# Antibody Fv designs against a Candidatus Methanomethylicaceae metallopeptidase

Target metallopeptidase (residues written without a prefix): MDEMVREVIKKAGMSYIDPDRVLCFRSRGSRSKRVIARCYSLPKIWQMGLNTSAHYIIEVIAERFDRLPHEEKVKVVIHELLHIPKAFGGGLRPHRGYVTNRAVNEIFSRLKSQ

Starting Fv (heavy chain H: and light chain L:, each numbered sequentially): VH: EVQLVESGGGLVQPKGSLKLSCAASGFNFLIATMNWVRQAPGKGLEWVARIRPKLSDYVTYYADSVKDRFTISRDDSQSMLYLQMNNLKTEDTAMYYCVRGSEYYWGQGTSVTVSS VL: DIQMTQSPASLSASVGETVTITCRASGNVYMLLAWFQQKQGKSPQLLVYNANKRADGVPSRFSGSGSGTQYSLKINSLQPEDFGSYYCQHTSDHPYTFGGGTKLEIK

Computed backbone of the complex, before any changes:
């Protein structure tokens, strides 16, 4: 997963994302939901309190993520990375208008042509 | 203030072993990606190895020149980065720097000389 | 592995001149490129990251540019303290290779 995230950042032109500050976490034993992955940010108040910079966590629900075909895993990763704004400052983009199936599929098509 | 202090360098014979340490302070080591970079006397910089934080499963990466001979590791409870160097060669002679991830904070270095 | 070809290997210039150092990658590094300055007897220090973003505390006379396989570091109005060695490094893929360096000597 660490390599997949780095590859998507690189090939999707998301150079504003620092891959060292994107943490790739695999969780297990989750209550059954339709969620496969989540993107979390370290908000500015936490950054100040911990004397650290902006960081993001991409969590995958291992039981649900591991069953996916490779292409669907890549699309899940694209989807979560689209939540990270260009400022890379600890904010998150909403789904509406920013993180859409259309945006994911367009990025996925670009990755395949590289 | 961020500080990275390397130690454990010295003179060692070829095929010998040496373990370098880097004591880290002034930042959250638990979430940091850490690197070793070396510089042979009078030469340029060479990236050696990298280790991801615990949350990213401690994934490691190595330059081909050191693969299978060097092992990068970390002790998060002590905020320590390590480089175990085995089967040392004269071309491993260099200043070894501890470097914090993408923020590019560098230690002062520790000198390793591999000579008969 | 991506090779970084840095030029020139050495450069001599006068205070007040503008100099440009270049790095060419053997493959696309996707703007994942940093520039470092190393003064004699010291550890390297970051100047520029992500090809064109100046690190905190770095004077505005330093600027980075480029994309794809070609990148440059420009130093406007050269100062005496700019003497030293300069290195580029890509972080697009492992290994994270450095350029061969440029030694900048001030006349």
């Amino acid at each position: 997963m660490d390599e997949m995230v780095r590859e998507v950042i690189k090939k999707a032109g998301m150079s504003y994302i620092d891959p060292d500050r994107v943490l790739c976490f695999r969780s297990r034993g989750s209550r059954s939901k339709r969620v496969i992955a989540r993107c979390y940010s370290l908000p500015k108040i936490w950054q100040m309190g911990l004397n650290t910079s902006a960081h993001y966590i991409i969590e995958v629900i291992a039981e649900r993520f591991d069953r996916l075909p490779h292409e669907e895993k890549v699309k899940v990763v694209i989807h979560e990375l689209l939540h990270i704004p260009k400022a890379f400052g600890g904010g998150l983009r909403p789904h509406r208008g920013y993180v859409t199936n259309r945006a994911v599929n367009e990025i996925f098509s670009r990755l395949k042509s590289q | 203030e961020v500080q990275l202090v390397e130690s454990g360098g010295g003179l060692v014979q070829p095929k010998g072993s040496l373990k370098l340490s880097c004591a880290a302070s002034g930042f959250n080591f638990l979430i940091a990606t850490m690197n070793w970079v070396r510089q042979a006397p009078g030469k340029g910089l060479e990236w050696v190895a990298r280790i991801r934080p615990k949350l990213s499963d401690y994934v490691t990466y190595y330059a081909d020149s050191v693969k299978d001979r060097f092992t990068i590791s970390r002790d998060d409870s002590q905020s320590m980065l390590y480089l175990q160097m085995n089967n040392l060669k004269t071309e491993d002679t260099a200043m070894y720097y501890c470097v914090r991830g993408s923020e590019y904070y560098w230690g002062q270095g520790t000198s390793v000389t591999v000579s008969s | 592995d991506i090779q970084m070809t840095q030029s020139p290997a050495s450069l001599s210039a006068s205070v007040g001149e503008t100099v440009t150092i270049t790095c060419r990658a053997s493959g696309n590094v996707y703007m994942l490129l940093a520039w470092f300055q190393q003064k004699q007897g010291k550890s390297p220090q970051l100047l520029v990251y992500n090809a064109n973003k100046r690190a905190d505390g770095v004077p505005s006379r330093f600027s980075g540019s480029g994309s794809g396989t070609q990148y440059s570091l420009k130093i406007n109005s050269l100062q005496p303290e700019d003497f030293g060695s300069y290195y580029c490094q890509h972080t697009s893929d492992h290994p994270y290779t450095f350029g061969g360096g440029t030694k900048l000597e001030i006349k």

All structures and effects on binding described here were computed, and none has been tested by experiment.

## Round 1: L:H94Y

Replacing L:H94 in CDR-L3 with tyrosine left predicted binding about the same. The histidine had only grazed the helical residues E3 and R6, and the tyrosine grazed R6 alone. The larger ring found no substantial contact, and the starting design was retained.

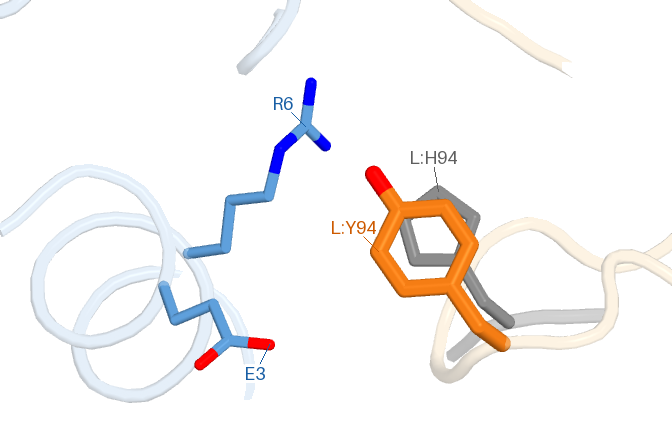
L:H94Y near E3 and R6, with the old side chain in gray, the new one in orange and target residues in blue. These views use one predicted model apiece and draw its polar contacts as dashes; the discussion ignores those that don't recur across predictions.

## Round 2: H:R50I, H:P53L, H:G101K and L:Y30T

This combination scored far below the starting design and was dropped. Originally, H:R50 in CDR-H2 formed a salt bridge with D20, H:P53 rested against L23, H:G101 in CDR-H3 skimmed D20, and L:Y30 in CDR-L1 lay against K10 and K11. The variant could not be placed reliably on the target, so its contacts were unknown. Removing the salt bridge may have been costly, but no single replacement could be blamed.

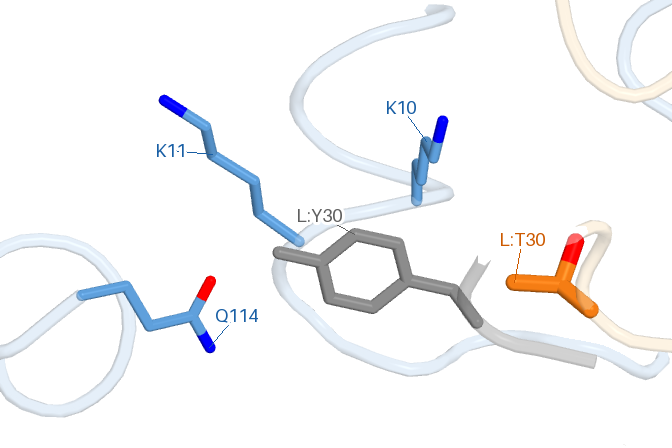
L:Y30T shown with K10, K11 and Q114.

## Round 3: L:L32M

Methionine in place of L:L32 in CDR-L1 was predicted to strengthen binding, making this the best design so far. Both side chains lay against K10, so the contacts alone did not explain the gain. Methionine is unbranched and more flexible than leucine, and may have fitted better along the hydrocarbon part of the lysine.

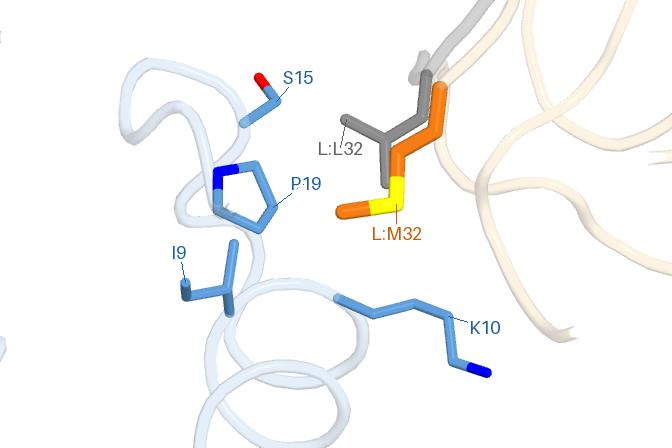
L:L32M shown with I9, K10, S15 and P19.

## Round 4: H:N28A, H:L55H, H:G101L and L:S92D

Together, these replacements were predicted to weaken binding greatly, and none was kept. H:L55 in CDR-H2 had covered L23, F25 and I57, a hydrophobic patch on the target's strands, whereas the more polar histidine reached only L23. H:R52 also lost its packing with D2 and its hydrogen bonds to the P19 and D20 backbone, and came near the like-charged R6.

L:D92 exchanged the serine's backbone hydrogen bond to K10 for packing and a salt bridge. H:A28 made only faint contact with N51 and T52, H:L101 made no lasting contact, and H:R100 gained a hydrogen bond to H55. The losses in CDR-H2 plausibly outweighed these additions.

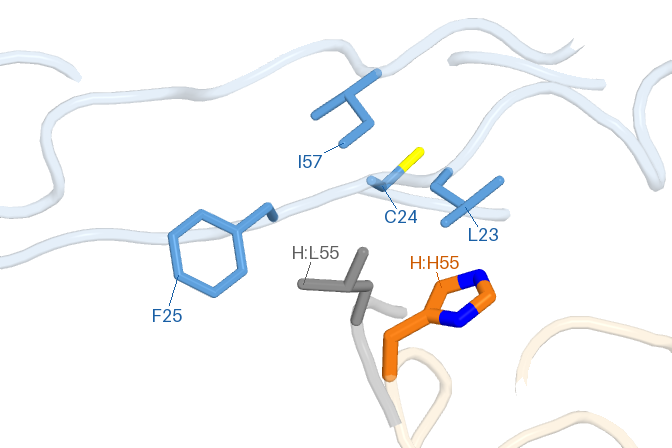
H:L55H shown with L23, C24, F25 and I57.

## Round 5: L:Y30Q

With L:Y30Q, the design scored level with the best design so far, and the tyrosine stayed. Glutamine lay against K10 as the ring had. L:S92 lost its backbone hydrogen bond to K10, but L:N28 gained one, and L:S92 and L:D93 settled against that lysine. The light-chain loops seemed able to hold K10 in more than one way.

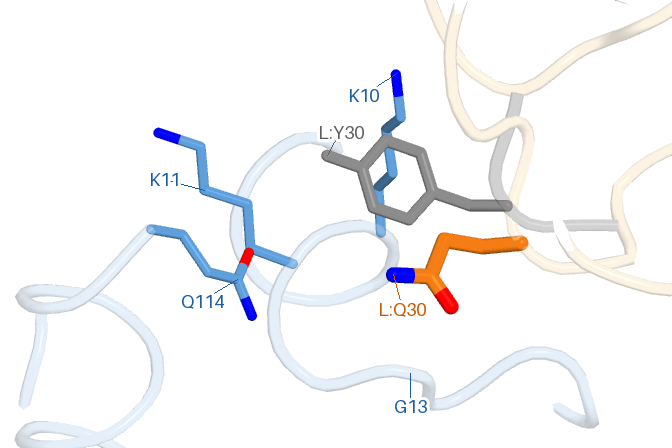
L:Y30Q shown with K10, K11, G13 and Q114.

## Round 6: H:T33P

The H:T33P variant, altered in CDR-H1, was predicted to bind more weakly and was set aside. Proline touched D20 just as threonine had, but the neighboring CDR-H2 contacts shifted. H:R52 lost its packing with D2 and its hydrogen bonds to the P19 and D20 backbone, gaining a salt bridge with E3 and an approach to the positive R6. H:S56 picked up a hydrogen bond to D2. Proline's rigid backbone may have hurt indirectly, by disturbing how H:R52 sat.

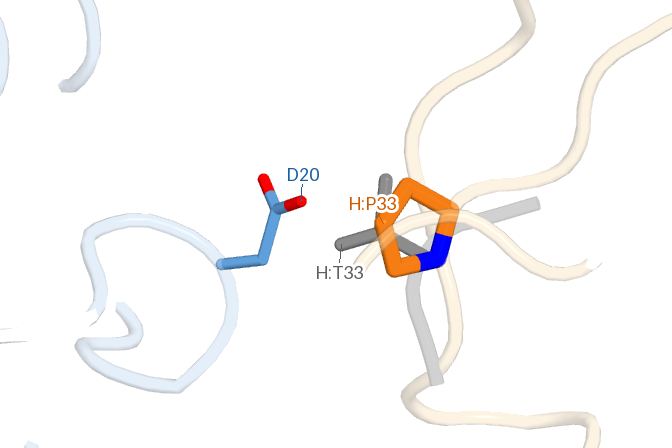
H:T33P shown with D20.

## Round 7: L:Y96F

L:Y96F in CDR-L3 scored above the best design so far and was carried forward. The tyrosine had formed a hydrogen bond with R6, while phenylalanine, lacking the hydroxyl, rested against that arginine instead. The bond was evidently dispensable, perhaps because it did not repay the cost of stripping water from the hydroxyl.

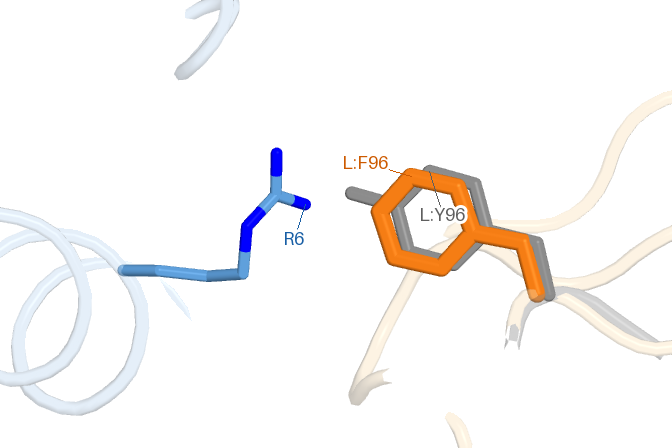
L:Y96F shown with R6.

## Round 8: H:I31L, H:L55I, H:S56T and L:R54L

Predicted binding strengthened with this set, and all four replacements entered the best design so far. H:T56 preserved the serine's hydrogen bond to the C24 backbone and added packing against D2 and C24, as its extra methyl group might allow. H:I55 still covered L23, F25 and I57. In CDR-H1, H:L31 kept T52 and H55 but gave up L23, while L:54 in CDR-L2 had no lasting target contact as either residue. The threonine offered the most visible explanation, although its effect was not isolated.

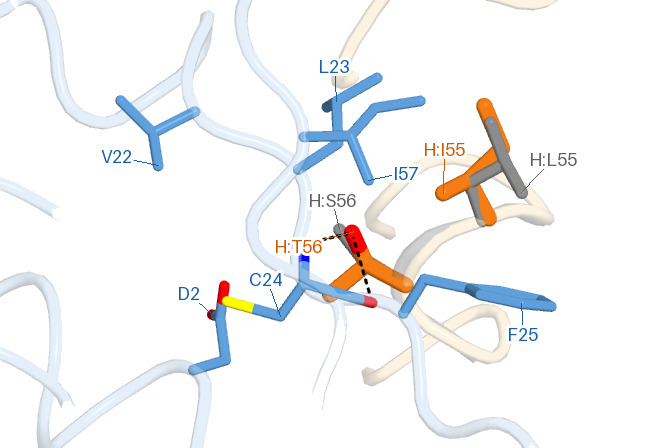
H:L55I and H:S56T shown with D2, V22, L23, C24, F25 and I57.

## Round 9: H:N28L, H:T33A, H:I55P and L:M32L

The resulting design was predicted to bind far more weakly and was discarded. H:P55 retained L23 but lost F25 and I57. H:T56 no longer packed against C24, and H:R52 lost its hydrogen bond to the P19 backbone. L:M32 had by now reached both R6 and K10, but leucine met only K10, and L:F96 also lost R6.

H:L28 gained packing with L50 and T52, and H:A33 stayed in marginal contact with D20. Uncovering the hydrophobic patch probably contributed to the drop, as did, most likely, undoing the replacement from round 3.

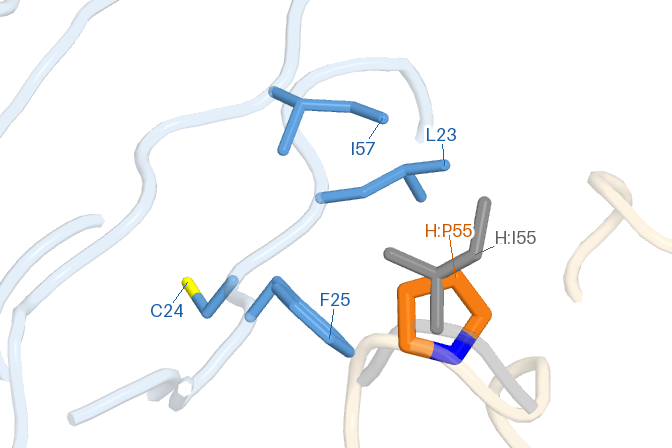
H:I55P shown with L23, C24, F25 and I57.

## Round 10: L:H94Y

Tried again on the updated design, L:H94Y made no clear difference to predicted binding and was not adopted. Histidine brushed E3 and R6, and this time tyrosine brushed only E3. L:F96 lost its contact with R6 without an evident penalty, which cautioned against crediting that contact alone for round 7.

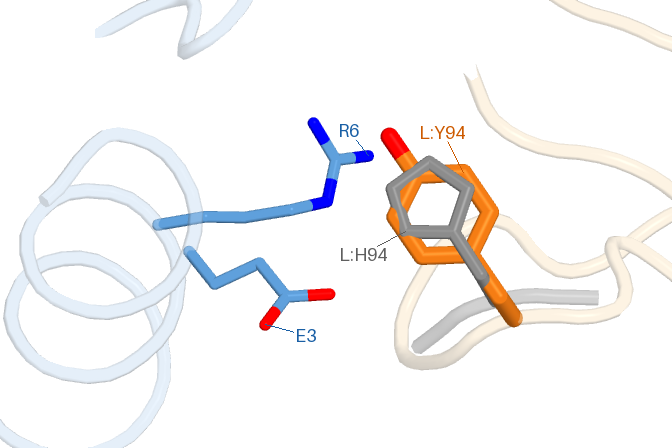
L:H94Y shown with E3 and R6.

## Round 11: H:R52K and L:D93L

This pair scored below the best design so far and was not kept. H:K52 maintained the arginine's salt bridges with D2 and D20 but lost the hydrogen bonds to the backbone of P19, D20 and V22. Arginine's broad guanidinium group can engage several acceptors at once in a way that lysine's amine cannot readily copy. Nearby, H:P53 lost L23 and H:T56 lost D2.

In CDR-L3, L:L93 removed an unfavorable approach to E7 but also a salt bridge with K10, though L:S92 gained a hydrogen bond to that lysine. Either replacement could have caused the decline.

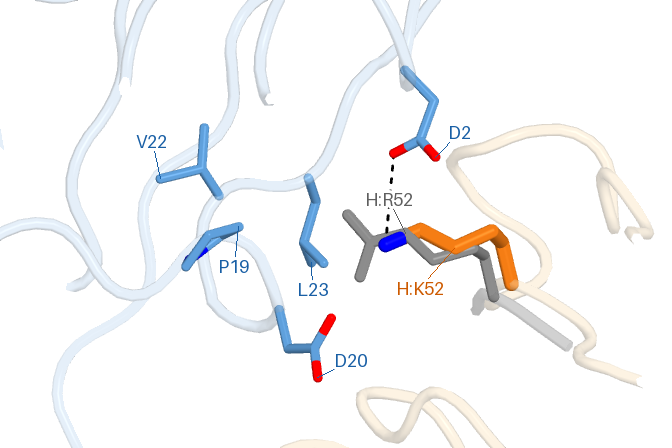
H:R52K shown with D2, P19, D20, V22 and L23.

## Round 12: H:I55V and L:Y30R

Combining H:I55V with L:Y30R was predicted to weaken binding, so both were dropped. Valine, a carbon shorter than isoleucine, touched L23 and F25 but fell short of I57. L:R30 kept K10, lost K11 and formed a hydrogen bond with Q114, while L:S92 lost its backbone bond to K10. Reduced hydrophobic coverage and a positive charge beside the lysines were both plausible costs.

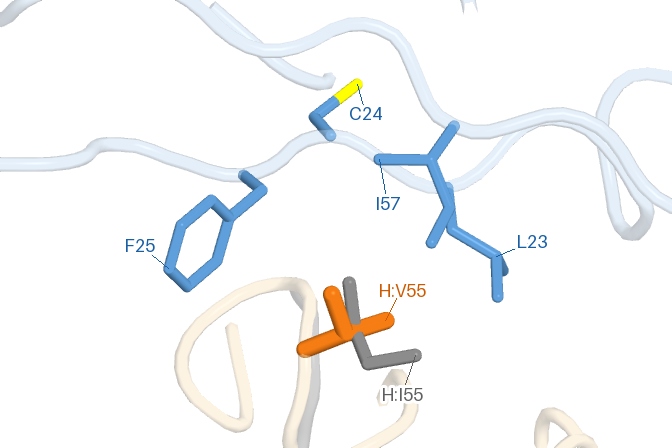
H:I55V shown with L23, C24, F25 and I57.

## Round 13: L:Y30H and L:S92I

A large loss in predicted binding followed these two replacements, and neither was retained. L:H30 gave up K11 but stayed against K10 and formed a hydrogen bond to its backbone. L:I92 leaned on K10, with its backbone hydrogen bond going to R6 instead. L:D93 gained contact with R6, and H:S102 traded a backbone bond to D20 for packing with R21.

These exchanges did not readily explain so large a drop. Since glutamine had been tolerated at L:30, the bulky isoleucine was a reasonable but unproven suspect.

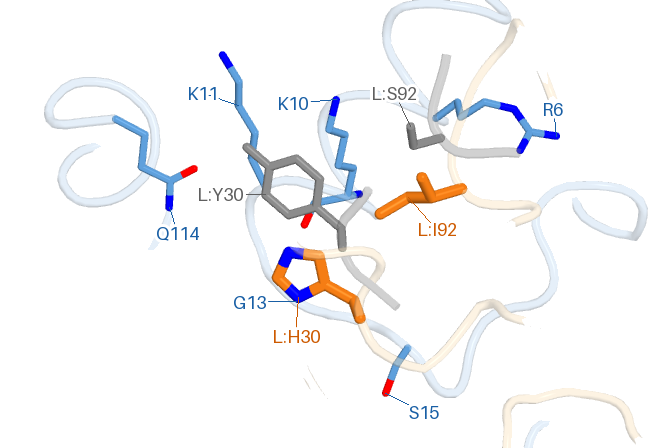
L:Y30H and L:S92I shown with R6, K10, K11, G13, S15 and Q114.

## Round 14: H:N28Q and H:P53D

With H:N28Q and H:P53D, the Fv was predicted to bind more tightly and became the best design so far. The CDR-H1 asparagine had scarcely reached L50, whereas the longer glutamine lay against it and formed a hydrogen bond to its backbone. H:D53 touched L23 as proline had.

The gain came despite H:R52 losing its bond to P19, H:S102 losing its bond to D20, and H:R100 approaching the like-charged R21. Glutamine's reach was a plausible cause, but the two replacements were never separated.

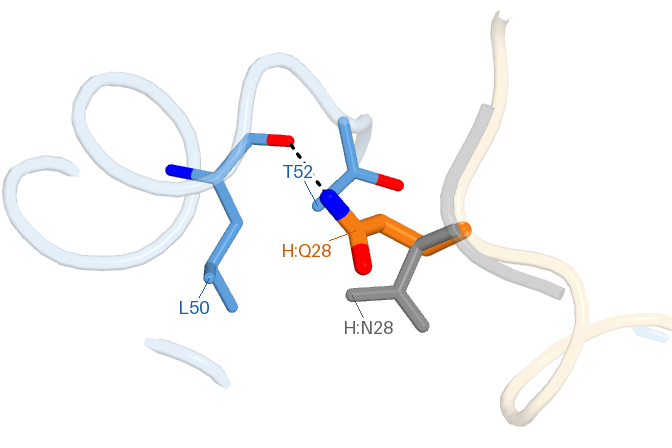
H:N28Q shown with L50 and T52.

## Round 15: L:N50D

L:N50D in CDR-L2 scored about even with the best design so far, which kept its asparagine. That residue had formed a hydrogen bond with the S15 backbone, while aspartate, lacking the amide donor, only skimmed S15. The bond appeared to contribute little.

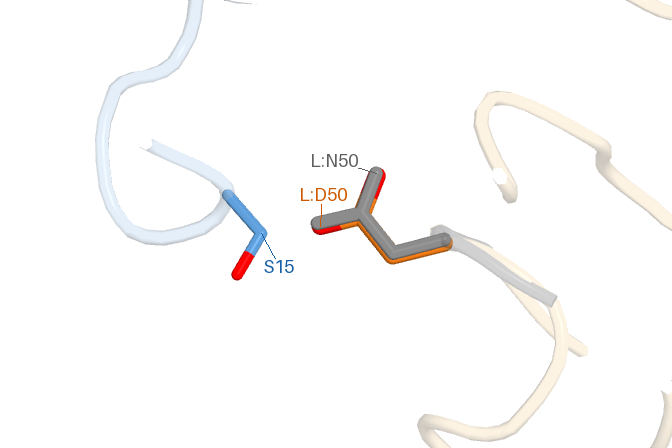
L:N50D shown with S15.

## Round 16: H:E103D

Shortening H:E103 in CDR-H3 to aspartate had little effect on predicted binding, and the glutamate remained. The salt bridge with R21 disappeared, leaving H:D103 without a lasting target contact. However, H:S102 regained its backbone bond to D20 and H:R100 no longer sat near R21, which may have offset the loss.

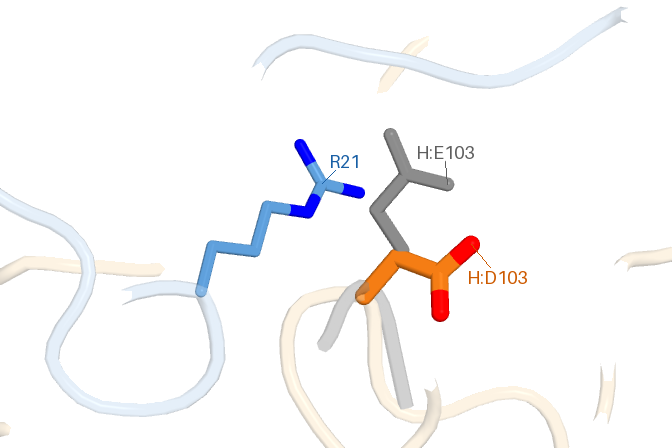
H:E103D shown with R21.

## The final design

The design from round 14 was the best overall and scored far above the start, with a confidently modeled interface. It carried H:N28Q, H:I31L, H:P53D, H:L55I, H:S56T, L:L32M, L:R54L and L:Y96F.

Final sequences: VH: EVQLVESGGGLVQPKGSLKLSCAASGFQFLLATMNWVRQAPGKGLEWVARIRDKITDYVTYYADSVKDRFTISRDDSQSMLYLQMNNLKTEDTAMYYCVRGSEYYWGQGTSVTVSS VL: DIQMTQSPASLSASVGETVTITCRASGNVYMMLAWFQQKQGKSPQLLVYNANKLADGVPSRFSGSGSGTQYSLKINSLQPEDFGSYYCQHTSDHPFTFGGGTKLEIK

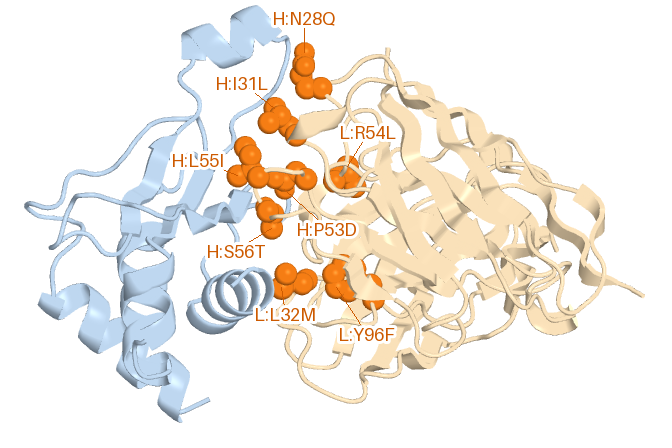
The whole final complex, with the target in pale blue, the binder in pale orange and side chains that differ from the start as orange spheres.

## What the predictions favored for this target

CDR-H2 appeared to carry much of the interface. The predictions favored isoleucine or leucine at H:55, covering L23, F25 and I57 together. Every design with histidine, proline or valine there scored lower, though each contained other replacements. Arginine at H:52 paired with D2 and bonded to the backbone around D20 and V22, supported by the H:R50 salt bridge with D20. Threonine at H:56 and glutamine at H:28, both adopted in combinations, joined packing with hydrogen bonds to the backbone of C24 and L50, respectively.

Along the helix bearing R6 and K10, the clearest preferences were flexible methionine at L:32 and phenylalanine at L:96, each tested alone. There was room for tyrosine or glutamine at L:30, histidine or tyrosine at L:94, asparagine or aspartate at L:50, and either acid at H:103.

The predictions argued against proline at H:33 and, less directly, against shortening H:55, replacing H:R50 or H:R52, or enlarging L:S92. Overall, they favored full coverage of the hydrophobic strand patch and a well-seated H:R52 over simply adding polar contacts.